# Reading an antibody interface on a DJ-1/PfpI family protein

A glutamate sits at the end of a helix on our target, with antibody loops crowded around its side chain and backbone. The target is a DJ-1/PfpI family protein from Paenibacillus odorifer, possibly just one domain, and the binder is an antibody Fv.

Target sequence: MRKEVLMFLSNGYADWESGYISAELNKPESEYKVSTVALTSDNVKSMGGFTVVPDYTIDSLPAQYEMLILIGGTGWKDNSAITPVIEKCLQESVPIAAICDATTFFG

Starting heavy and light variable domains: VH: QVQLQQSGTELMRPGASVKISCKAFGYTSTSRLMNWMKQRPGQGLDWIGYINLYDGKSTNNRKFKGKATLTVDRSSSTAYMELSSLTSEDSAVYYCARANGYTNAFAYWGQGTLVTVSA VL: DIVLTQSPTYLAVSLGQRATISCRASESVSVSEYSYMHWYQQKPGQPPKLLIYRASKLQSGIPARFSGSGSRTDFTLTINPVETDDVATYYCQQSLKSPYTFGSGTKLEIK

Modelled complex:
């Protein structure tokens, strides 16, 4: 069974951050599967102009996952609703990676 | 489906310590945290704290700091709560509980353990 | 600590009618449109049973006659229609900020 890694995307997310990570982890030989998460079911527009339908919202997260990846981008200051998910990951010792502007969320 | 089985009723004297257990059964676990609650007759529920069943790290409500100690046996998926220096104020039903998802809404509860402290 | 004040403490409702229970938080338990307020039913000798999570989401296995609403500091549990099986004590609980806290409870009776 492939281990699930969640990638949090918000409008204006950096394509190069998300694209490289998802491509590497989703390789056929990988033990991992990358799924996308957004705050709502609305489509997410990347900095590069791609439109993504999220696999999950914070209302529909899977029961277990191995890691949460926070992708940076232009809209990060508007993502306060992810805070309780981040806190739960910290409480459960689920690894969190934050990239670029997403790191400002941790102060 | 997750089931939580707690240890049985404890009849204790003031000044003693008691250790109660909560064993998780079932395969589905949406939270790694085991939470503990206290309920005295005529009063609401008090959250005591939680312990991470995977790494043993715990967080206590400061109201229970020095009173309740949370531990875990990872190999058996059994959490423990030790209550020290018992007084009549510690007479209550104690529950373990686990959340479903990230919101800490407690979907799974043990049956409760009655602790009675009498002189 | 976030204090949760429930009203009324005691509620008597006729069979088939609507019961409304309020929970007021001393500070907001919401982030954006998401509220971290939950509702439980407890019958004597039993542990609490989750009814509603995140203010308005119905827990699996709970009848649709239970519903929740509210945001920020003011929340409501509605039971409509009330049935004999609903005689119990009801608690609200917040999980936004540690320590997690519960309301003092509302006892529902059939009159």
């Amino acid at each position: 069974m492939r281990k699930e890694v969640l990638m949090f995307l918000s409008n204006g997310y950096a394509d190069w951050e998300s694209g490289y990570i998802s491509a590497e982890l989703n390789k056929p030989e990988s033990e991992y599967k990358v799924s996308t998460v957004a705050l709502t079911s609305d489509n997410v527009k990347s900095m590069g102009g791609f439109t993504v339908v999220p696999d999950y919202t914070i209302d529909s997260l899977p029961a277990q996952y191995e890691m949460l990846i926070l992708i940076g981008g232009t809209g990060w200051k508007d993502n306060s609703a992810i805070t309780p998910v981040i806190e739960k990951c910290l409480q459960e010792s689920v690894p969190i990676a934050a990239i670029c502007d997403a790191t400002t969320f941790f102060g | 489906q997750v089931q939580l089985q707690q240890s049985g009723t404890e009849l204790m004297r003031p000044g003693a310590s008691v250790k109660i257990s909560c064993k998780a059964f079932g395969y589905t676990s949406t939270s790694r945290l085991m939470n503990w609650m206290k309920q005295r007759p005529g009063q609401g529920l008090d959250w005591i704290g939680y312990i991470n069943l995977y790494d043993g790290k715990s967080t206590n409500n400061r109201k229970f700091k020095g009173k309740a100690t949370l531990t875990v046996d990872r190999s058996s998926s059994t959490a423990y709560m030790e209550l020290s220096s018992l007084t009549s104020e510690d007479s209550a039903v104690y529950y373990c509980a686990r959340a479903n998802g990230y919101t800490n809404a407690f979907a799974y509860w043990g049956q409760g353990t009655l602790v009675t402290v009498s002189a | 600590d976030i204090v949760l004040t429930q009203s009324p403490t005691y509620l008597a409702v006729s069979l088939g009618q609507r019961a409304t229970i309020s929970c007021r938080a001393s500070e907001s338990v919401s982030v954006s449109e998401y509220s971290y307020m939950h509702w439980y039913q407890q019958k004597p000798g039993q542990p609490p049973k989750l009814l509603i999570y995140r203010a308005s989401k119905l827990q699996s296995g709970i009848p649709a006659r239970f519903s929740g609403s509210g945001s920020r500091t003011d929340f409501t549990l509605t039971i409509n229609p009330v049935e004999t099986d609903d005689v119990a004590t009801y608690y609200c609980q917040q999980s936004l900020k540690s320590p997690y806290t519960f309301g003092s409870g509302t006892k529902l009776e059939i009159k």

All structures and binding effects here are computed, not measured. Numbering runs sequentially along each chain. Binder residues are marked heavy or light; the others, such as that glutamate, E92, belong to the target. Each round mutates the parent sequence, the best design so far.

## The light-chain loops and their heavy-chain neighbours

Round 1. Is light Y34V, in CDR-L1, predicted to be favourable or unfavourable for binding?

Result: Unfavourable. The tyrosine hydrogen-bonds to the L39 backbone and packs against I58 and A81. Valine lacks its reach and hydroxyl, which may matter in this parent, and the variant cannot be placed reliably on the target.

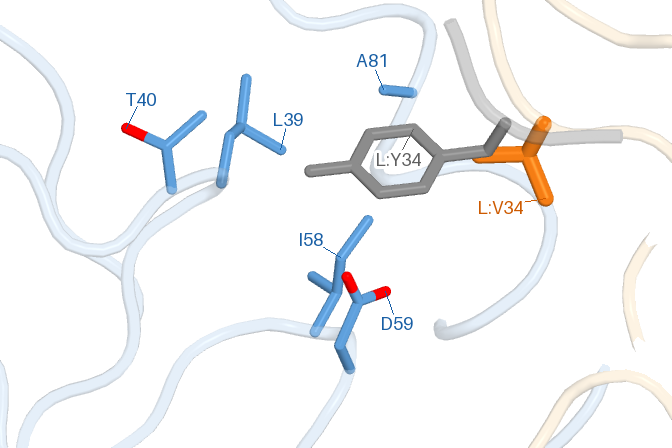
Light Y34V near L39, I58 and A81, with the old side chain gray, the new one orange and target residues blue. Dashes in these pictures mark polar contacts in a single prediction; the text counts only contacts that most of the models share.

Round 2. Would heavy A99W with light K57S be expected to raise or lower binding?

Result: Lower it, and sharply. The alanine in CDR-H3 only grazes K88, as the lysine in CDR-L2 grazes D59. No dependable complex emerges. Tryptophan may be too bulky, and serine removes a positive charge near an acid, but we cannot separate these effects.

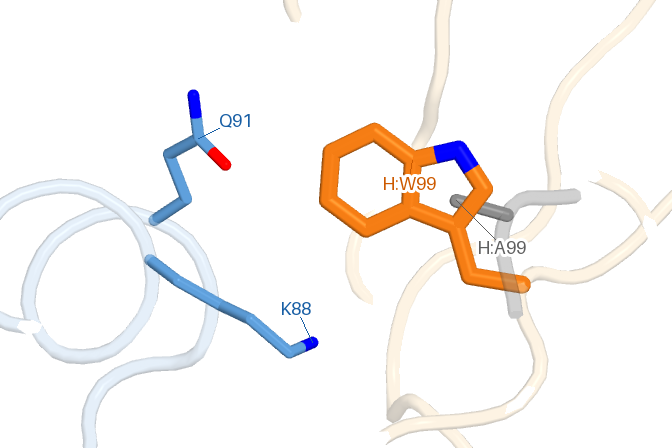
Heavy A99W beside K88 and Q91.

Round 3. Does a variant with heavy R32F, heavy Y50N and light Y34Q retain less predicted affinity than the parent sequence?

Result: Yes, far less. Heavy R32, in CDR-H1, packs and hydrogen-bonds with E92, while heavy Y50, in CDR-H2, rests on Q91. Losing the arginine and two contacting rings together plausibly explains why no settled binding position appears.

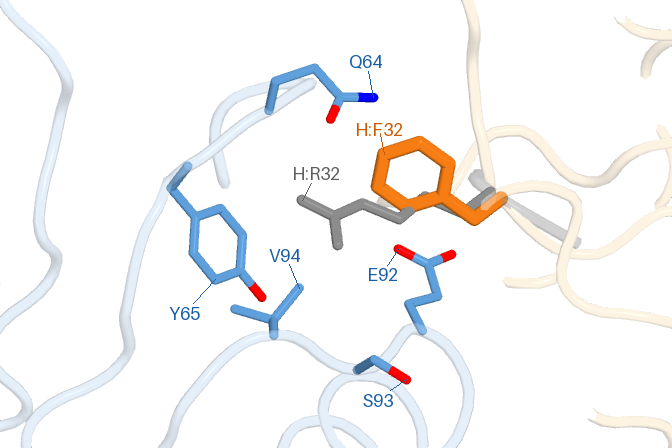
Heavy R32F near E92 and S93, overlaid on the parent's pose.

## Around the helix end

Round 4. Is heavy N52Y a predicted upgrade for binding?

Result: No, a large downgrade. This CDR-H2 asparagine hydrogen-bonds to S93 and the backbones of Q91 and E92. A small amide suits the exposed backbone at a helix end. Tyrosine probably cannot reproduce that close geometry, and the docking becomes uncertain.

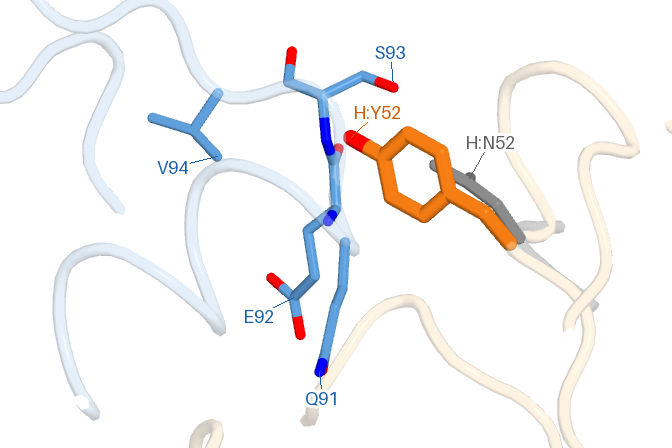
Heavy N52Y near Q91, E92 and S93, overlaid on the parent's pose.

Round 5. Should light K57Y prove favourable or unfavourable for modelled binding?

Result: Strongly unfavourable. No trustworthy pose remains, although the lysine only brushes D59. So faint a contact does not explain the loss, though the lysine's charge may help at a distance.

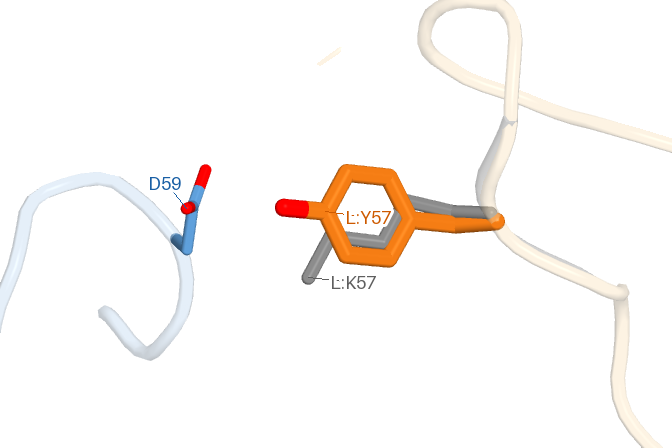
Light K57Y near D59, overlaid on the parent's pose.

Round 6. Do we expect heavy N52K, heavy D55Q and light K57V together to raise or lower binding?

Result: Lower it greatly, most likely. Heavy N52 and heavy D55 both hydrogen-bond to S93. Their replacements are polar but longer and may overshoot it, while valine removes the charge near D59. The complex is too uncertain to show new contacts.

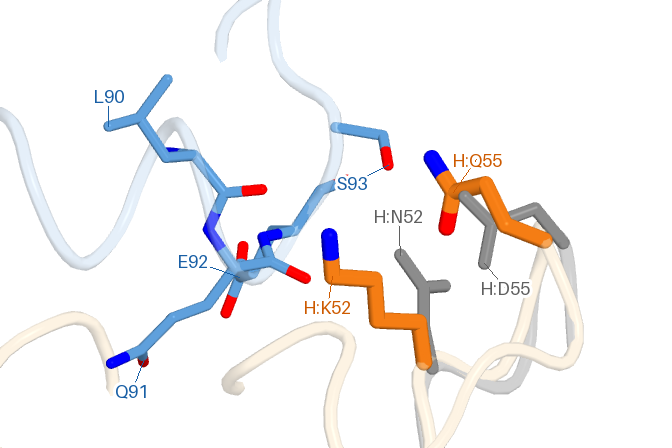
Heavy N52K and heavy D55Q near E92 and S93, overlaid on the parent's pose.

Round 7. With heavy N52L, heavy N104Y and light Y34R, is less affinity predicted to remain?

Result: Yes, much less. Leucine cannot make the side-chain hydrogen bonds of heavy N52. The other mutations replace the CDR-H3 asparagine bonded to K88 and the ring lying on I58. Any could account for the lack of a clear pose.

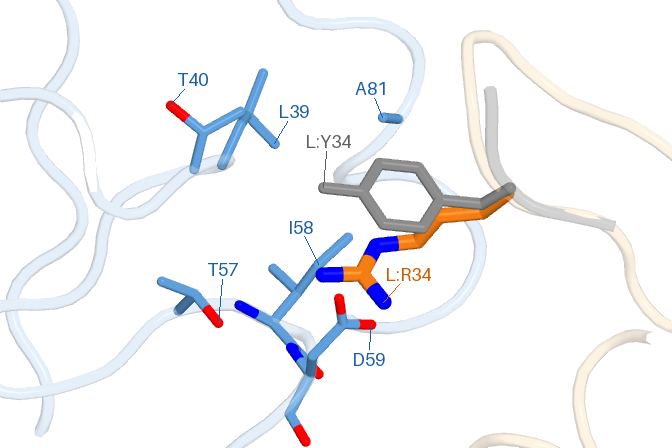
Light Y34R near L39, I58 and D59, overlaid on the parent's pose.

Round 8. Is heavy S31P with heavy L33G an upgrade in predicted binding?

Result: No, a downgrade. In CDR-H1, the serine hydrogen-bonds to K88 and E92, and the leucine covers Q91 and E92. Proline has no hydroxyl and glycine no side chain, and both can alter loop shape. The variant's placement is unresolved.

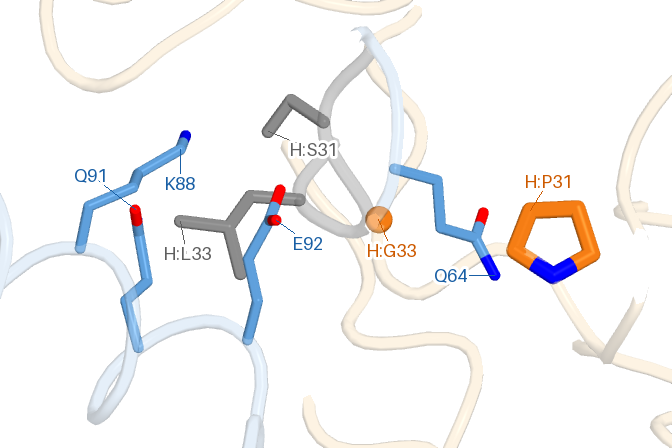
Heavy S31P and heavy L33G beside K88, Q91 and E92.

Round 9. Are heavy Y50F and heavy D55S together expected to favour or disfavour binding?

Result: They disfavour it heavily, leaving no credible pose. Phenylalanine keeps the ring that lies on Q91, so packing alone offers little explanation. The missing hydroxyl may matter, or serine may be too short to replace the aspartate's bond to S93.

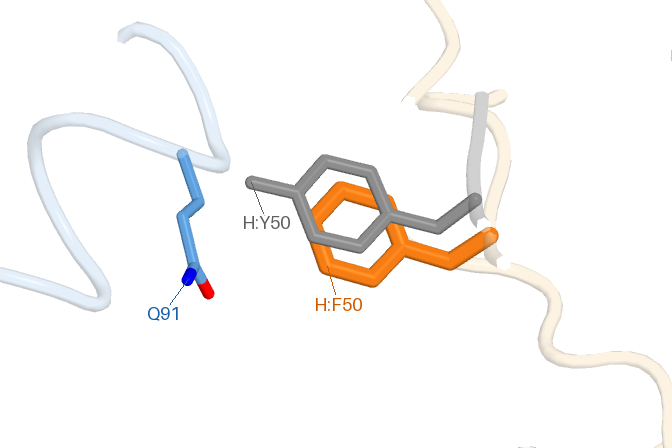
Heavy Y50F beside Q91.

## Along the helix face

Round 10. Would heavy T103V with light Y100L raise or lower predicted binding?

Result: Lower it considerably. The CDR-H3 threonine has no lasting target contact, while the CDR-L3 tyrosine hydrogen-bonds to Q91. Both mutations remove a hydroxyl, but without a reliable complex we cannot say which matters.

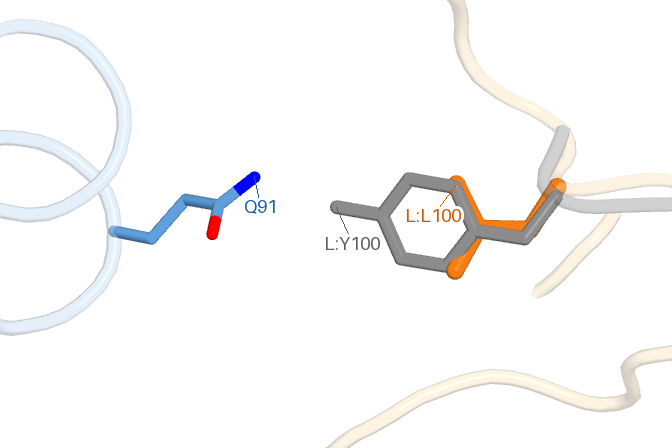
Light Y100L beside Q91.

Round 11. Does combining heavy N52Y, light Y36L and light L96I leave less modelled affinity?

Result: Yes, far less, and no clear docking. Light Y36, in CDR-L1, packs on P84, and light L96, in CDR-L3, skims P84 and E87. Heavy N52Y is already damaging alone, so we learn little about the light-chain mutations.

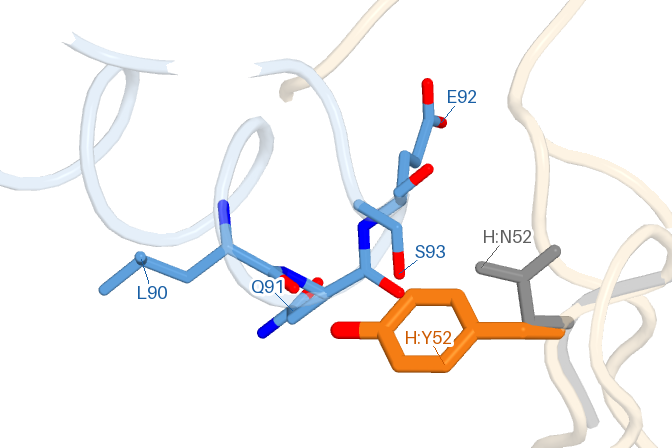
Heavy N52Y near L90 through S93, overlaid on the parent's pose.

Round 12. Is heavy S31N with light V31A expected to be an upgrade?

Result: No, a steep downgrade. Asparagine may fit poorly where serine bridges K88 and E92, and alanine trims the CDR-L1 valine that touches S80. These are inferences, since the variant finds no convincing position.

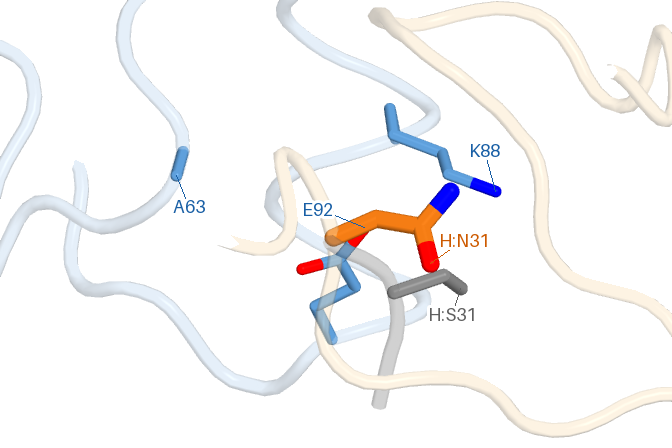
Heavy S31N near K88 and E92.

Round 13. Is light R54Q with light L96H favourable or unfavourable for predicted binding?

Result: Unfavourable. The CDR-L2 arginine forms a salt bridge with D59, which neutral glutamine hardly reaches, and histidine loses the leucine's faint contacts. Heavy Y102 leaves I58 and P84 for Y65, and heavy N52 stops packing on E92. New contacts from heavy R32 to S93 and light Y34 to D59 apparently do not compensate.

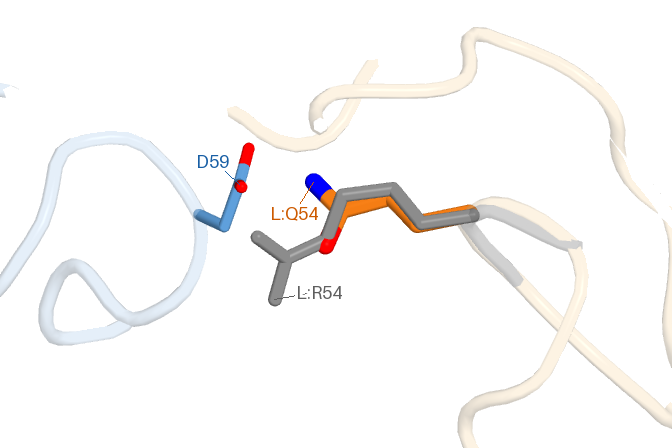
Light R54Q beside D59, with the old binder laid onto the new pose.

## CDR-H3 and the surrounding loops

Round 14. Would heavy N104D be expected to raise or lower binding?

Result: Raise it, most likely, so it enters the parent sequence. You might expect a salt bridge to K88, yet the aspartate scarcely touches it and the asparagine's hydrogen bond is gone. Instead, heavy Y102 gains a backbone-to-backbone bond with A63 and packs on Q64, while heavy R32 bonds to the S93 backbone. Heavy S31 releases K88, and heavy N52 releases E92. The benefit may come from a reseated CDR-H3.

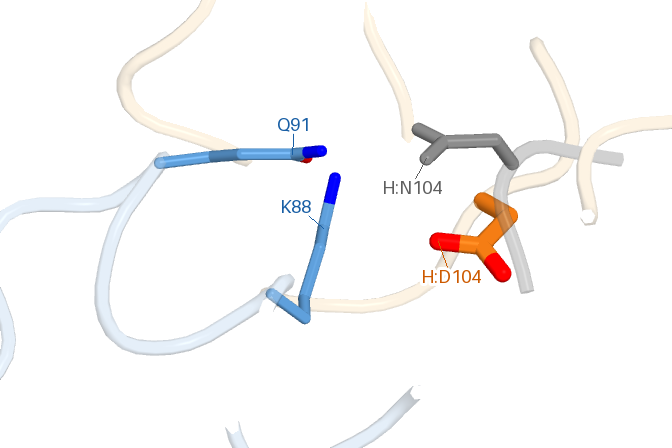
Heavy N104D near K88 and Q91.

Round 15. Does heavy Y50S with light Y36M retain less predicted affinity than this parent?

Result: Yes, much less. The tyrosines lie against Q91 and P84 respectively, and aromatic rings pack well on proline. Neither small serine nor flexible methionine offers a flat face, which may be why the pose becomes indeterminate.

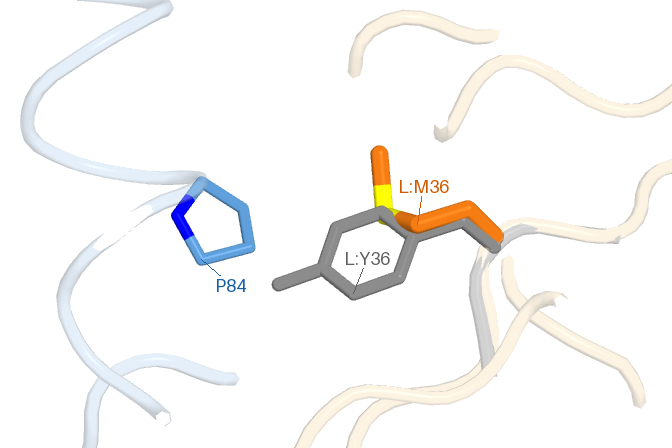
Light Y36M beside P84, overlaid on the parent's pose.

Round 16. Is heavy G101F an upgrade for modelled binding?

Result: No, a severe downgrade, with no well-defined complex. The glycine lies just within reach of A63, Q64 and E92. A ring probably crowds this space or prevents a backbone turn that glycine allows.

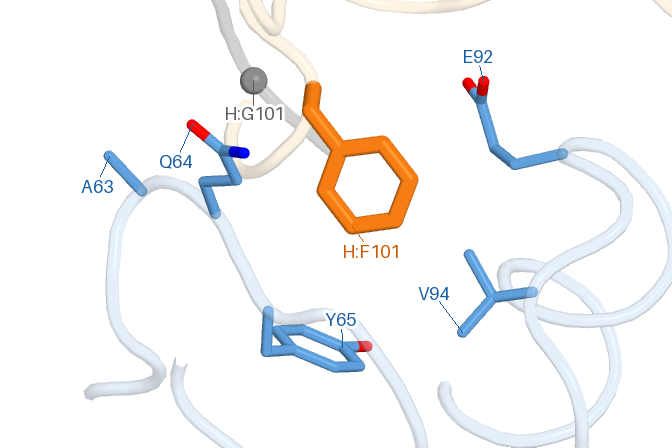
Heavy G101F among A63, Q64 and E92.

Round 17. Are heavy Y54R, heavy T103I and light Y34V together predicted to be favourable or unfavourable?

Result: Favourable, and all three carry forward. Heavy position 54, in CDR-H2, only grazes S93 before and after. Isoleucine packs on A63, replacing the backbone bond to K88 that threonine makes in this parent, and heavy Y102 gains packing on K88. Light V34 keeps contact with I58 and D59 but loses the L39 bond, and the light R54 salt bridge disappears. Since light Y34V is unfavourable alone in round 1, context apparently matters, and no single mutation earns the credit.

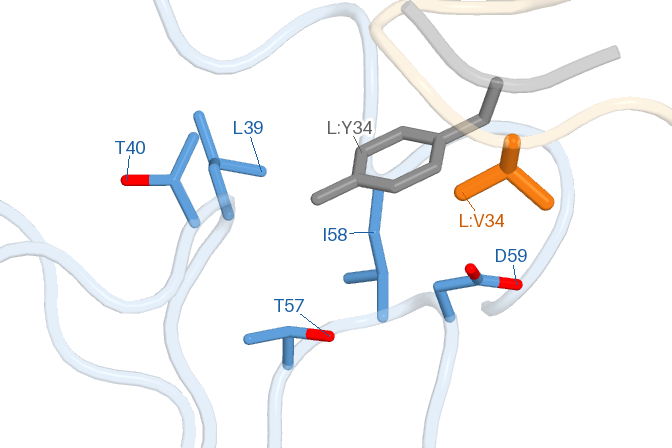
Light Y34V near L39, I58 and D59.

Round 18. Should light S32G with light Y100D raise or lower predicted binding?

Result: Raise it, and both are kept. Light position 32 barely meets A81 either way. Light Y100 by now only brushes Q91, and aspartate makes no steady contact. Light E33 gains packing on T40, perhaps because the neighbouring glycine loosens CDR-L1, but the contacts do not settle the cause.

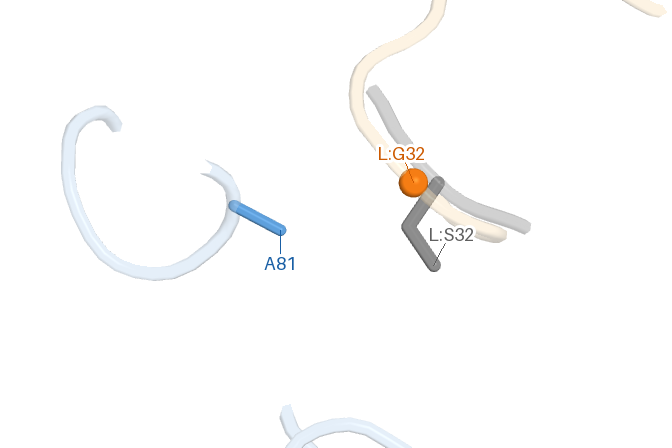
Light S32G beside A81.

## What this target wants

The round 18 design is the overall best, with a confidently modelled interface and far better predicted binding than the start. It carries heavy Y54R, T103I and N104D, and light S32G, Y34V and Y100D.

Final sequences: VH: QVQLQQSGTELMRPGASVKISCKAFGYTSTSRLMNWMKQRPGQGLDWIGYINLRDGKSTNNRKFKGKATLTVDRSSSTAYMELSSLTSEDSAVYYCARANGYIDAFAYWGQGTLVTVSA VL: DIVLTQSPTYLAVSLGQRATISCRASESVSVGEVSYMHWYQQKPGQPPKLLIYRASKLQSGIPARFSGSGSRTDFTLTINPVETDDVATYYCQQSLKSPDTFGSGTKLEIK

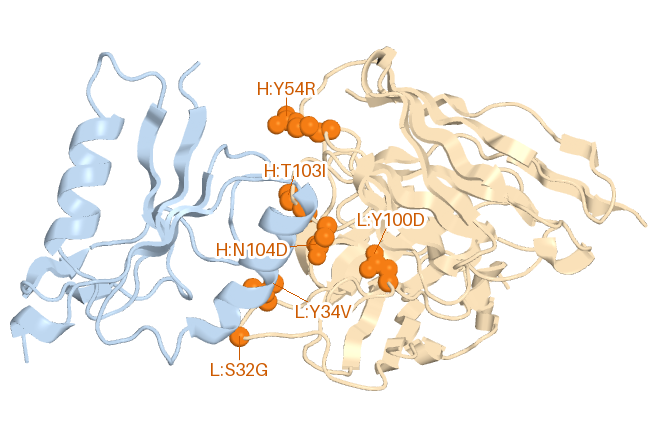
The final complex, with the target pale blue, the binder pale orange and changed side chains as orange spheres.

At the helix end, the predictions favour keeping a close polar network: heavy S31 and R32 at E92, and the short side chains of heavy N52 and D55 at S93. Heavy L33 and Y50 supply packing against Q91.

In CDR-H3, they favour glycine at heavy 101 beside aromatic heavy Y102, which bonds to A63 and Q64 and packs against Y65, K88, E92 and V94. Hydrophobic heavy I103 covers A63, and aspartate is preferred to asparagine at heavy 104.

On the light chain, the favoured design presents nonpolar surfaces: light V31, Y36 and L96 against P84, and light V34 against I58. Light K57 supplies a positive charge, now forming a salt bridge with D59.

The predictions argue against aromatic bulk at heavy 52, heavy 101 and light 57, each tested alone. More tentatively, they discourage replacing heavy Y50 or light Y36, which change only in combinations. Even a residue that hardly touches this target can matter to predicted binding.